Shaping a minibinder against an NlpC/P60 family protein

A phenylalanine in a loop, flanked by a proline and an arginine, is the landmark of this site on the target, an NlpC/P60 family protein from Desulfovibrio. A 66-residue minibinder faces it with two helices. All structures and binding effects described here are computed, and none is measured.

Target sequence: MMDLDQYVGLPWKLGGRDSRGLDCFGLVRLVLAEQAGILLPDWLDDPDALARSVSDRCRAFERHRPDMDFFLPVPPFRQQVLDIAAFFRGGVMWHMGILVEYPDIILHIEDTTGSQRESLSRRPDLRAQLGGFYRARCR

Starting binder: RRRLSAATREQIRELRAKYLAKMREAEEEVDRLRASGGGNEEEIRKIEFNAQLNFDEYLRQLAALQ

This is the structural model for those sequences.
Amino acid sequence: MMDLDQYVGLPWKLGGRDSRGLDCFGLVRLVLAEQAGILLPDWLDDPDALARSVSDRCRAFERHRPDMDFFLPVPPFRQQVLDIAAFFRGGVMWHMGILVEYPDIILHIEDTTGSQRESLSRRPDLRAQLGGFYRARCR
Amino acid sequence: RRRLSAATREQIRELRAKYLAKMREAEEEVDRLRASGGGNEEEIRKIEFNAQLNFDEYLRQLAALQ
């Protein structure tokens, strides 16, 4: 059994990539690196990835998506621990988390709360925006 | 958040078990259809659509218990 509770209660930081401060992508990247040995790029050399605006950060994700093959869609009943939950507004990804307990408990981080384990059942705002689960591949 | 009663925890456990059994059945049927060769894509899409509906319903029922 993986111990994913170590990632709860970590502080939010735009562009953060370690446990002293993380944004939504930073948390997912850290967990995949440490628990699965899957190394995602950190994109700290892309100024849009560090933009204050959510819209600008979403454009950075969309810019890099075609060059990355780590986003493999997972059918609705086959998500597993360490799959990425992706959240969309107007067709653009704006937030993500990582599944820690099948079928619905994610670990994710938000500016106001730091990192938390949450059931999607308690977050109707996120549930409405869930585009699906995605599986990272080793590169 | 608030503590859940023992009765509510049992209801959640039962809800989860029922959902997991449904998803196991869906997984087994998709796997069977794929092992039988081509021509089953429409049936698989129907099962996957139904699985999405079951997930949405599970989340709604779970929210109602909490």
């Amino acid at each position: 059994m993986m111990d994913l509770d170590q990632y709860v209660g970590l502080p939010w930081k735009l562009g953060g990539r370690d446990s002293r401060g993380l944004d939504c992508f930073g948390l997912v990247r850290l967990v995949l690196a440490e628990q699965a040995g899957i190394l995602l790029p950190d994109w700290l050399d892309d100024p849009d990835a560090l933009a204050r605006s959510v819209s600008d950060r979403c454009r950075a994700f969309e810019r890099h998506r075609p060059d990355m093959d780590f986003f493999l869609p997972v059918p609705p009943f086959r998500q597993q621990v360490l799959d990425i939950a992706a959240f969309f507004r107007g067709g653009v990804m704006w937030h993500m988390g990582i599944l820690v307990e099948y079928p619905d408990i994610i670990l994710h981080i938000e500016d106001t709360t730091g990192s938390q384990r949450e059931s999607l059942s308690r977050r109707p705002d996120l549930r409405a925006q869930l585009g699906g689960f995605y599986r990272a591949r080793c590169r | 958040r608030r503590r859940l009663s023992a009765a509510t925890r049992e209801q959640i456990r039962e809800l989860r078990a029922k959902y997991l059994a449904k998803m196991r059945e869906a997984e087994e049927e998709v796997d069977r259809l794929r092992a039988s060769g081509g021509g089953n894509e429409e049936e698989i899409r129907k099962i996957e659509f139904n699985a999405q509906l079951n997930f949405d319903e599970y989340l709604r029922q779970l929210a109602a218990l909490q």

Initially, the binder's first helix meets target Phe77, Arg78, Tyr102 and Pro103, while its second reaches toward target Asp104, Leu120, Ser121 and Arg127. Each step makes substitutions in the running best, and only helpful steps carry forward. Residues belong to the binder unless marked as the target's.

Q: What does E14A/L20V do in the first helix?

A: The pair is predicted to be helpful and is kept. Val20 rests against target Tyr102 as leucine did, and position 14 has no steady contact either way. Elsewhere, Arg16 gains target Pro103 and Tyr58 hydrogen-bonds to target Asp104, while Val30 leaves target Phe77. The binder may simply settle better.

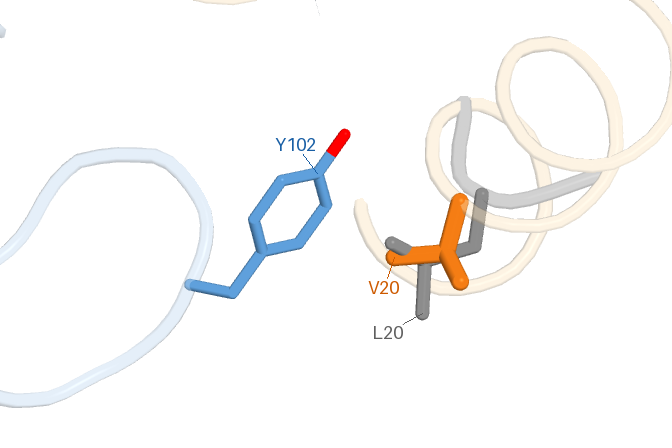
L20V beside target Tyr102, with the old side chain gray, the new one orange and the target blue. Each close-up shows one of several predicted models, with close polar atoms joined by dashes; only those that persist from model to model count as bonds in the text.

Q: How does G39D/Q52L fare?

A: It is predicted to be helpful and carries forward. In the second helix, Gln52 only grazes target Pro76, whereas Leu52 packs against it, plausibly a better match for the nonpolar ring. Loop position 39 stays off the target, though it could contribute indirectly.

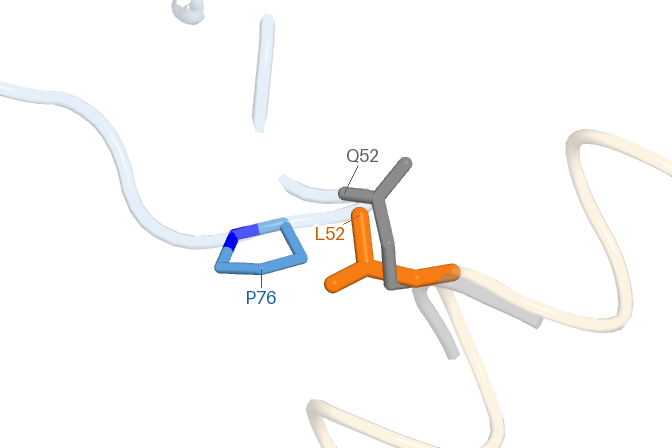
Q52L beside target Pro76.

Q: What follows from R16Q/D31E/A51M/F55M?

A: This set is predicted to be very harmful, leaving no reliable bound model. It removes Arg16's salt bridge to target Glu101 and the Phe55 ring against target Pro103, Asp104 and Arg127. It also lengthens the side chains facing target Arg78 and Phe77, so blame cannot be assigned.

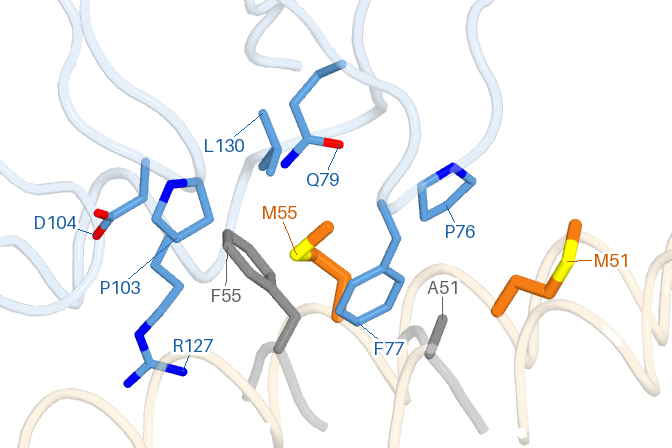
F55M and A51M near target Phe77, Pro103, Asp104 and Arg127.

Q: What about R16N/E48Q?

A: The step is predicted to be harmful. Asn16 loses arginine's contacts with target Glu101 and Pro103, and Gln48 loses glutamate's with target Pro76. The binder shifts, taking Tyr19 and Val20 off target Tyr102. The short, neutral asparagine may lack the necessary reach.

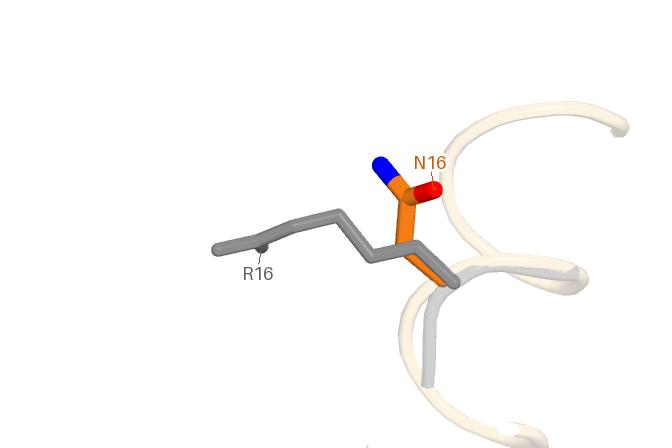
R16N, with the old binder overlaid on the new pose.

Q: How does R16V/M23I/E27H/L62P turn out?

A: Together these are predicted to be very harmful, and the binder cannot be placed with confidence. The salt bridges from Arg16 to target Glu101 and from Glu27 to target Arg78 are given up, and the side chain at 23, against target Phe77, becomes branched. Proline may also distort the second helix beside target Ser121.

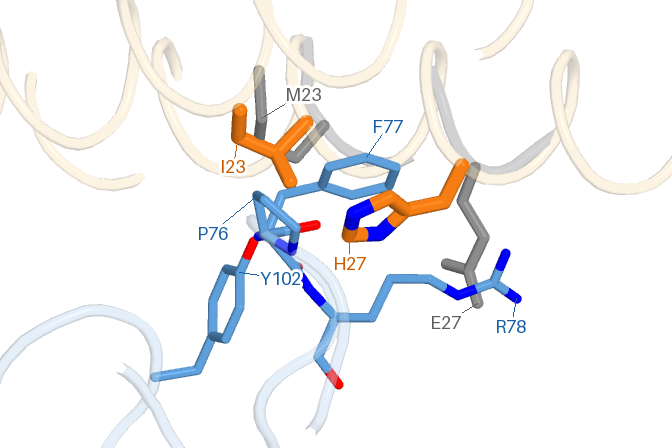
E27H and M23I overlaid on the earlier pose, near target Phe77 and Arg78.

Q: What happens with R16Y/Y19S/F55Y/D56R?

A: The combination is predicted to be helpful and becomes the running best. In a shifted pose, Tyr16 trades the salt bridge for packing against target Phe77 and Tyr102, hydrogen-bonding to the latter. Position 19, now a small serine, moves from target Tyr102 and Pro103 to Phe77.

On the second helix, Tyr55 nestles among target Pro76, Phe77, Leu130 and Phe133, with hydrogen bonds to target Gln79 and the Pro103 backbone. Arg56 replaces aspartate's salt bridge to target Arg127 with hydrogen bonds to the backbone of target Arg127, Ala128 and Leu130. Arginine suits the carbonyls exposed at a helix end, but no single substitution can claim the gain.

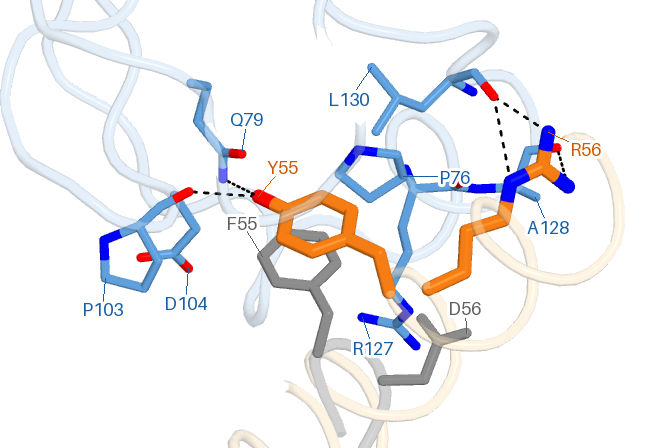
F55Y and D56R among target Pro76, Gln79, Pro103, Arg127, Ala128 and Leu130.

Q: Where does L52I/L59S lead?

A: It is predicted to be very harmful. Ile52 loses leucine's contact with target Gly131. Leu59 lies against target Asp104, Leu120, Ser121 and Arg127, whereas Ser59, in a different pose, merely brushes target Met1 and Met2. Serine is probably too small and polar to replace it.

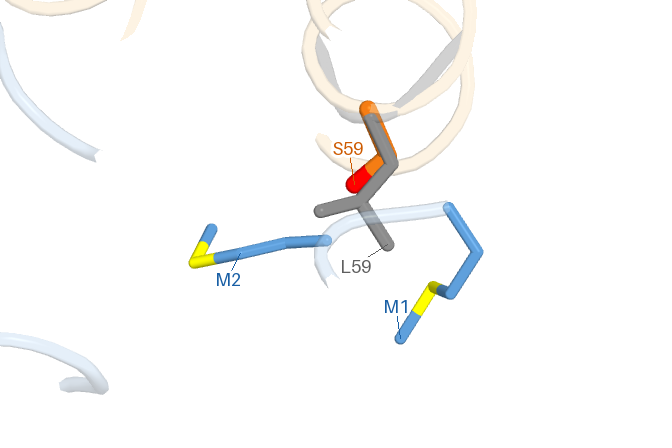
L59S near target Met1 and Met2, with the old binder overlaid on the new pose.

Q: And A51I/L59Q?

A: This pair is also predicted to be very harmful, with no dependable pose. Glutamine is closer to leucine in size, suggesting that position 59 needs nonpolar character, although isoleucine might instead crowd target Pro76 where Ala51 fits.

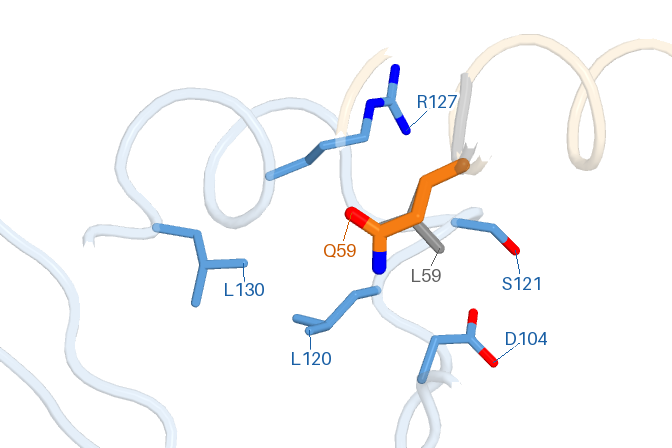
L59Q overlaid on the earlier pose, among target Asp104, Leu120, Ser121 and Arg127.

Q: What comes of M23A/A63G?

A: Trimming both is predicted to be helpful, and both stay. Ala23 keeps methionine's contact with target Phe77 but releases target Arg78, while Gly63 nearly leaves target Ser121. Arg24 now packs against target Arg78 and hydrogen-bonds to the Phe77 backbone, and Glu27 reaches target Pro75. Less bulk may let the first helix approach this loop.

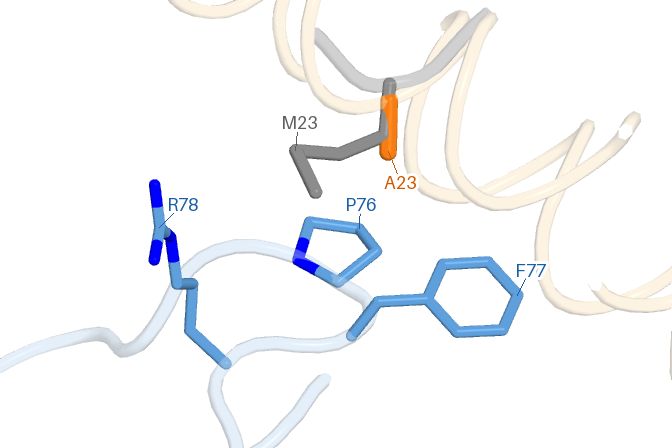
M23A beside target Pro76, Phe77 and Arg78.

Q: What is the effect of Y58S/R60Q?

A: The effect is predicted to be harmful. Tyr58 spans target Phe77 and Pro103, while serine scarcely reaches the former. Gln60 likewise retains little of arginine's contact with target Arg127. Lost packing at either place could be responsible.

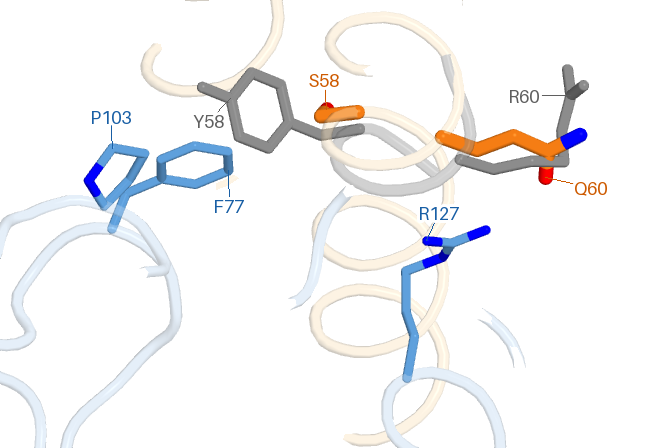
Y58S and R60Q with target Phe77, Pro103 and Arg127.

Q: How about Y58L/Q66E?

A: These substitutions are predicted to be harmful. Leu58 holds target Phe77 but not Pro103, and Leu62 leaves target Ser121. A new salt bridge from terminal Glu66 to target Arg122 and extra packing by Arg56 apparently do not compensate.

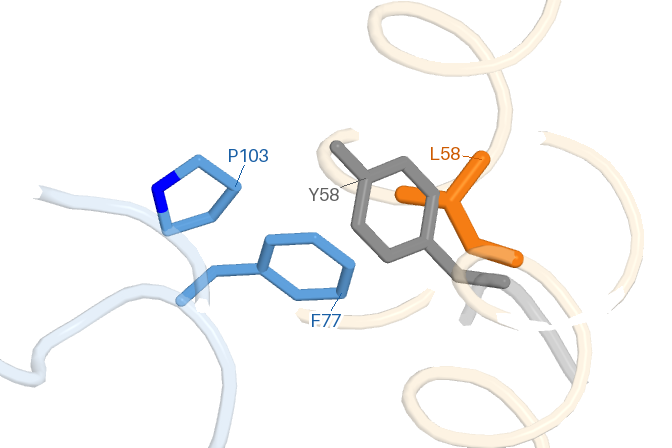
Y58L with target Phe77 and Pro103.

Q: What does E27F/R56M bring?

A: The result is predicted to be very harmful. Glu27's salt bridge to target Arg78 and Arg56's hydrogen bonds to the target backbone vanish, and neither replacement finds a steady contact. The binder shifts and Arg24 disengages too. Nonpolar side chains cannot make those bonds, which likely matters at one or both positions.

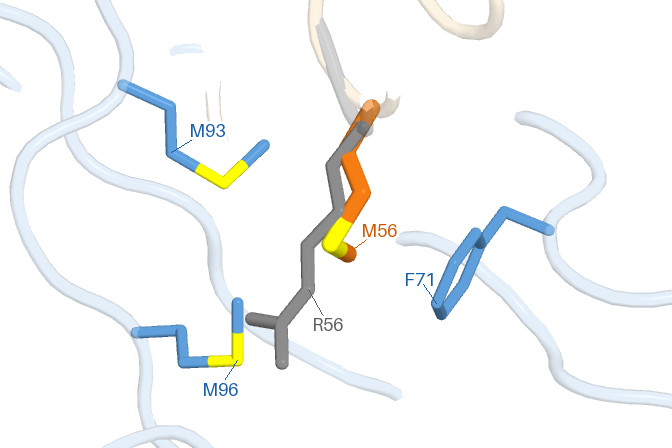
R56M near target Phe71, Met93 and Met96, with the old binder overlaid on the new pose.

Q: How does Y58T/L62I compare with the running best?

A: It is predicted to be harmful. Thr58 keeps target Phe77 but loses Pro103, although Tyr16 picks up that proline. Ile62 only skims target Ser121, where leucine packed. Both replacements branch near the backbone, which may cost reach and helix stability.

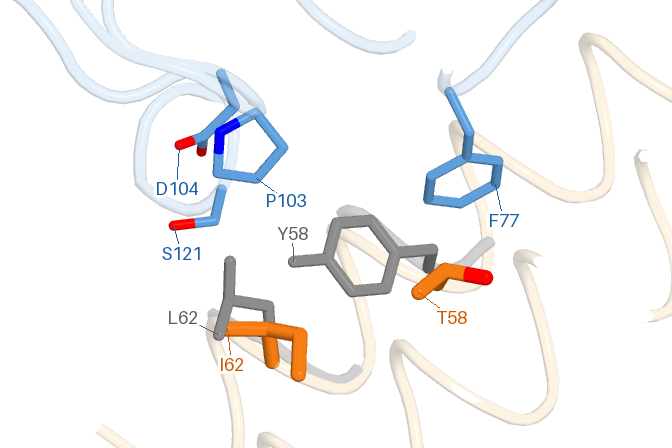
Y58T and L62I with target Phe77, Pro103 and Ser121.

Q: What happens under E27K/R60T?

A: This step is predicted to be very harmful, and no convincing complex emerges. Lysine puts a positive charge where Glu27 pairs with target Arg78, making repulsion a plausible cause. Threonine also shortens the side chain that lies against target Arg127.

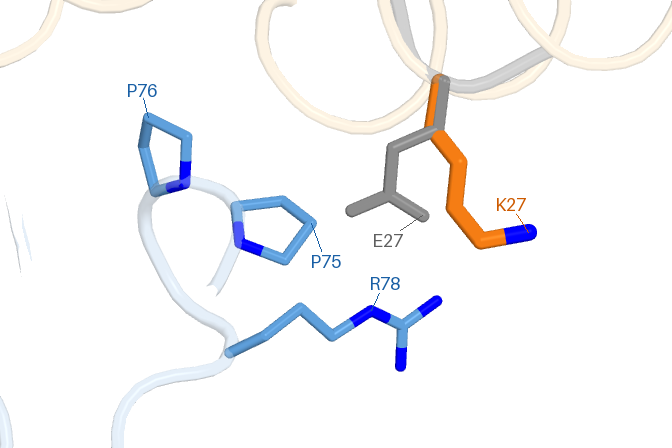
E27K overlaid on the earlier pose, beside target Pro75, Pro76 and Arg78.

Q: What of V20A/Y58F?

A: The pair is predicted to be harmful. Ala20 still meets target Phe77, and Phe58 still meets target Phe77 and Pro103. Arg24 loses its hold on the target loop, but contacts at the substituted positions do not explain the decline.

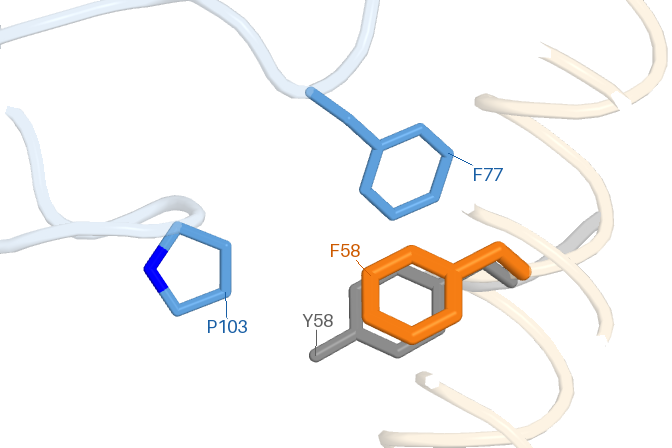
Y58F beside target Phe77 and Pro103.

Q: How does the design respond to L59S/L62E?

A: The change is predicted to be very harmful, yielding no trustworthy pose. Both leucines around target Ser121 become polar, probably stripping away useful nonpolar packing, including Leu59's against target Leu120.

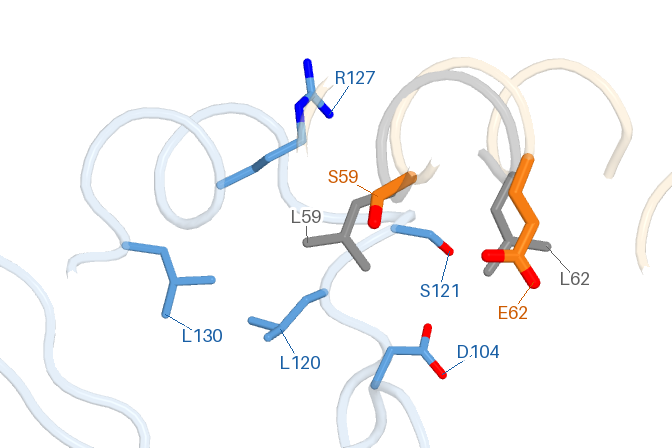
L59S and L62E overlaid on the earlier pose, near target Asp104, Leu120, Ser121 and Arg127.

Q: What results from Y16Q/S19Y/R24E/Y55F?

A: The set is predicted to be harmless, about level with the running best, and is not adopted. Gln16 preserves the hydrogen bond to target Tyr102, and Tyr19 stays on target Phe77. Glu24 loses arginine's contacts, while Phe55 keeps tyrosine's packing without its hydrogen bonds. Those lost interactions seem dispensable, unless the other substitutions compensate.

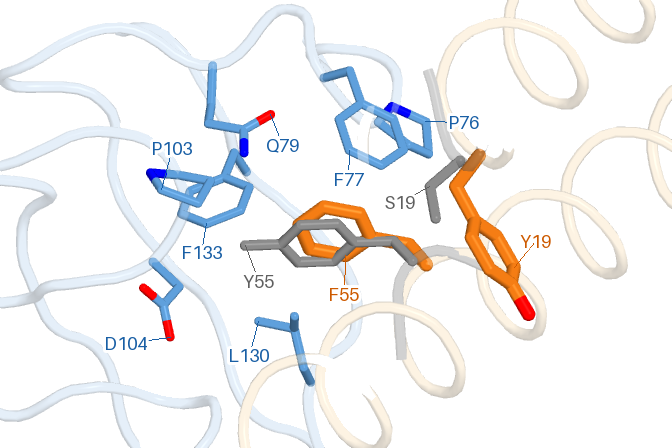
Y55F and S19Y among target Pro76, Phe77, Leu130 and Phe133.

Q: Where does S19F/L59Q leave the design?

A: It is predicted to be very harmful, with no credible placement on the target. Since the previous step tolerates a ring at position 19 beside target Phe77, suspicion falls on the polar replacement for Leu59.

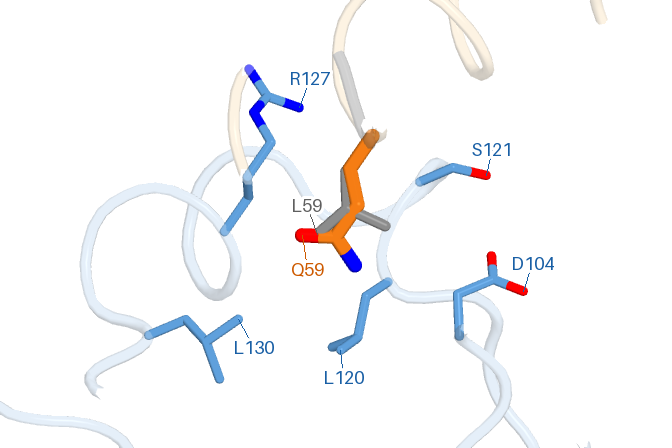
L59Q overlaid on the earlier pose, near target Asp104, Leu120, Ser121 and Arg127.

Q: What does V20H/Y55F do?

A: This pair is predicted to be harmless, with no clear gain, so the running best stands. His20 meets target Phe77 as valine does. Phe55 again retains its packing while dropping the hydrogen bonds to target Gln79 and Pro103, suggesting that the ring matters more than the hydroxyl.

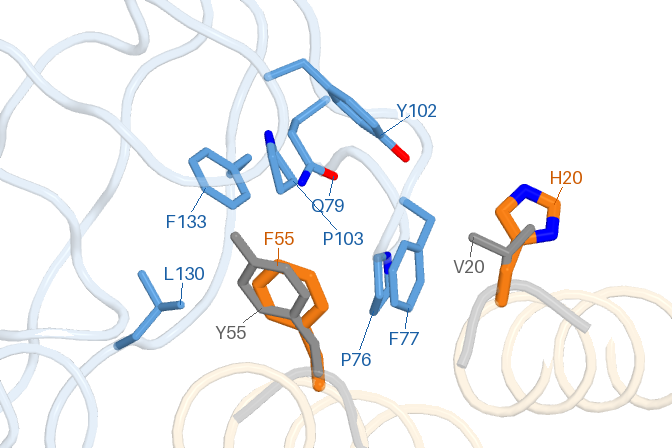
Y55F and V20H among target Pro76, Phe77, Tyr102, Leu130 and Phe133.

The overall best carries E14A/R16Y/Y19S/L20V/M23A/G39D/Q52L/F55Y/D56R/A63G. It is predicted to bind far better than the starting design, and its interface is modelled with confidence.

Final binder: RRRLSAATREQIRALYAKSVAKAREAEEEVDRLRASGGDNEEEIRKIEFNALLNYREYLRQLGALQ

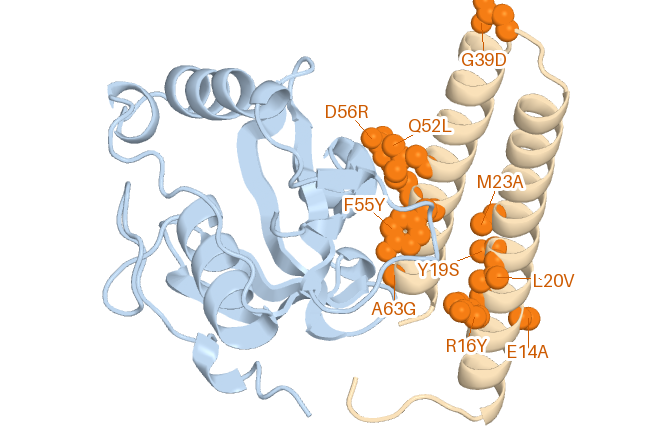
The final complex, with the target pale blue, the binder pale orange and side chains that differ from the start as orange spheres.

For this target, the predictions favor surrounding its Phe77 with both binder helices. On the first, they favor a hydrogen-bonding side chain at 16 that reaches target Tyr102, a small residue at 23, and glutamate at 27 facing target Arg78. Positions 19 and 20 appear to accept larger rings.

On the second helix, they favor an aromatic ring at 55 against target Pro76, Phe77, Leu130 and Phe133, arginine at 56 for the target backbone, tyrosine at 58 spanning target Phe77 and Pro103, and leucines at 52, 59 and 62. Because every step combines substitutions, these preferences are inferences. The predictions argue most consistently against a polar residue at 59, losing the negative charge at 27, and replacing the tyrosine at 58.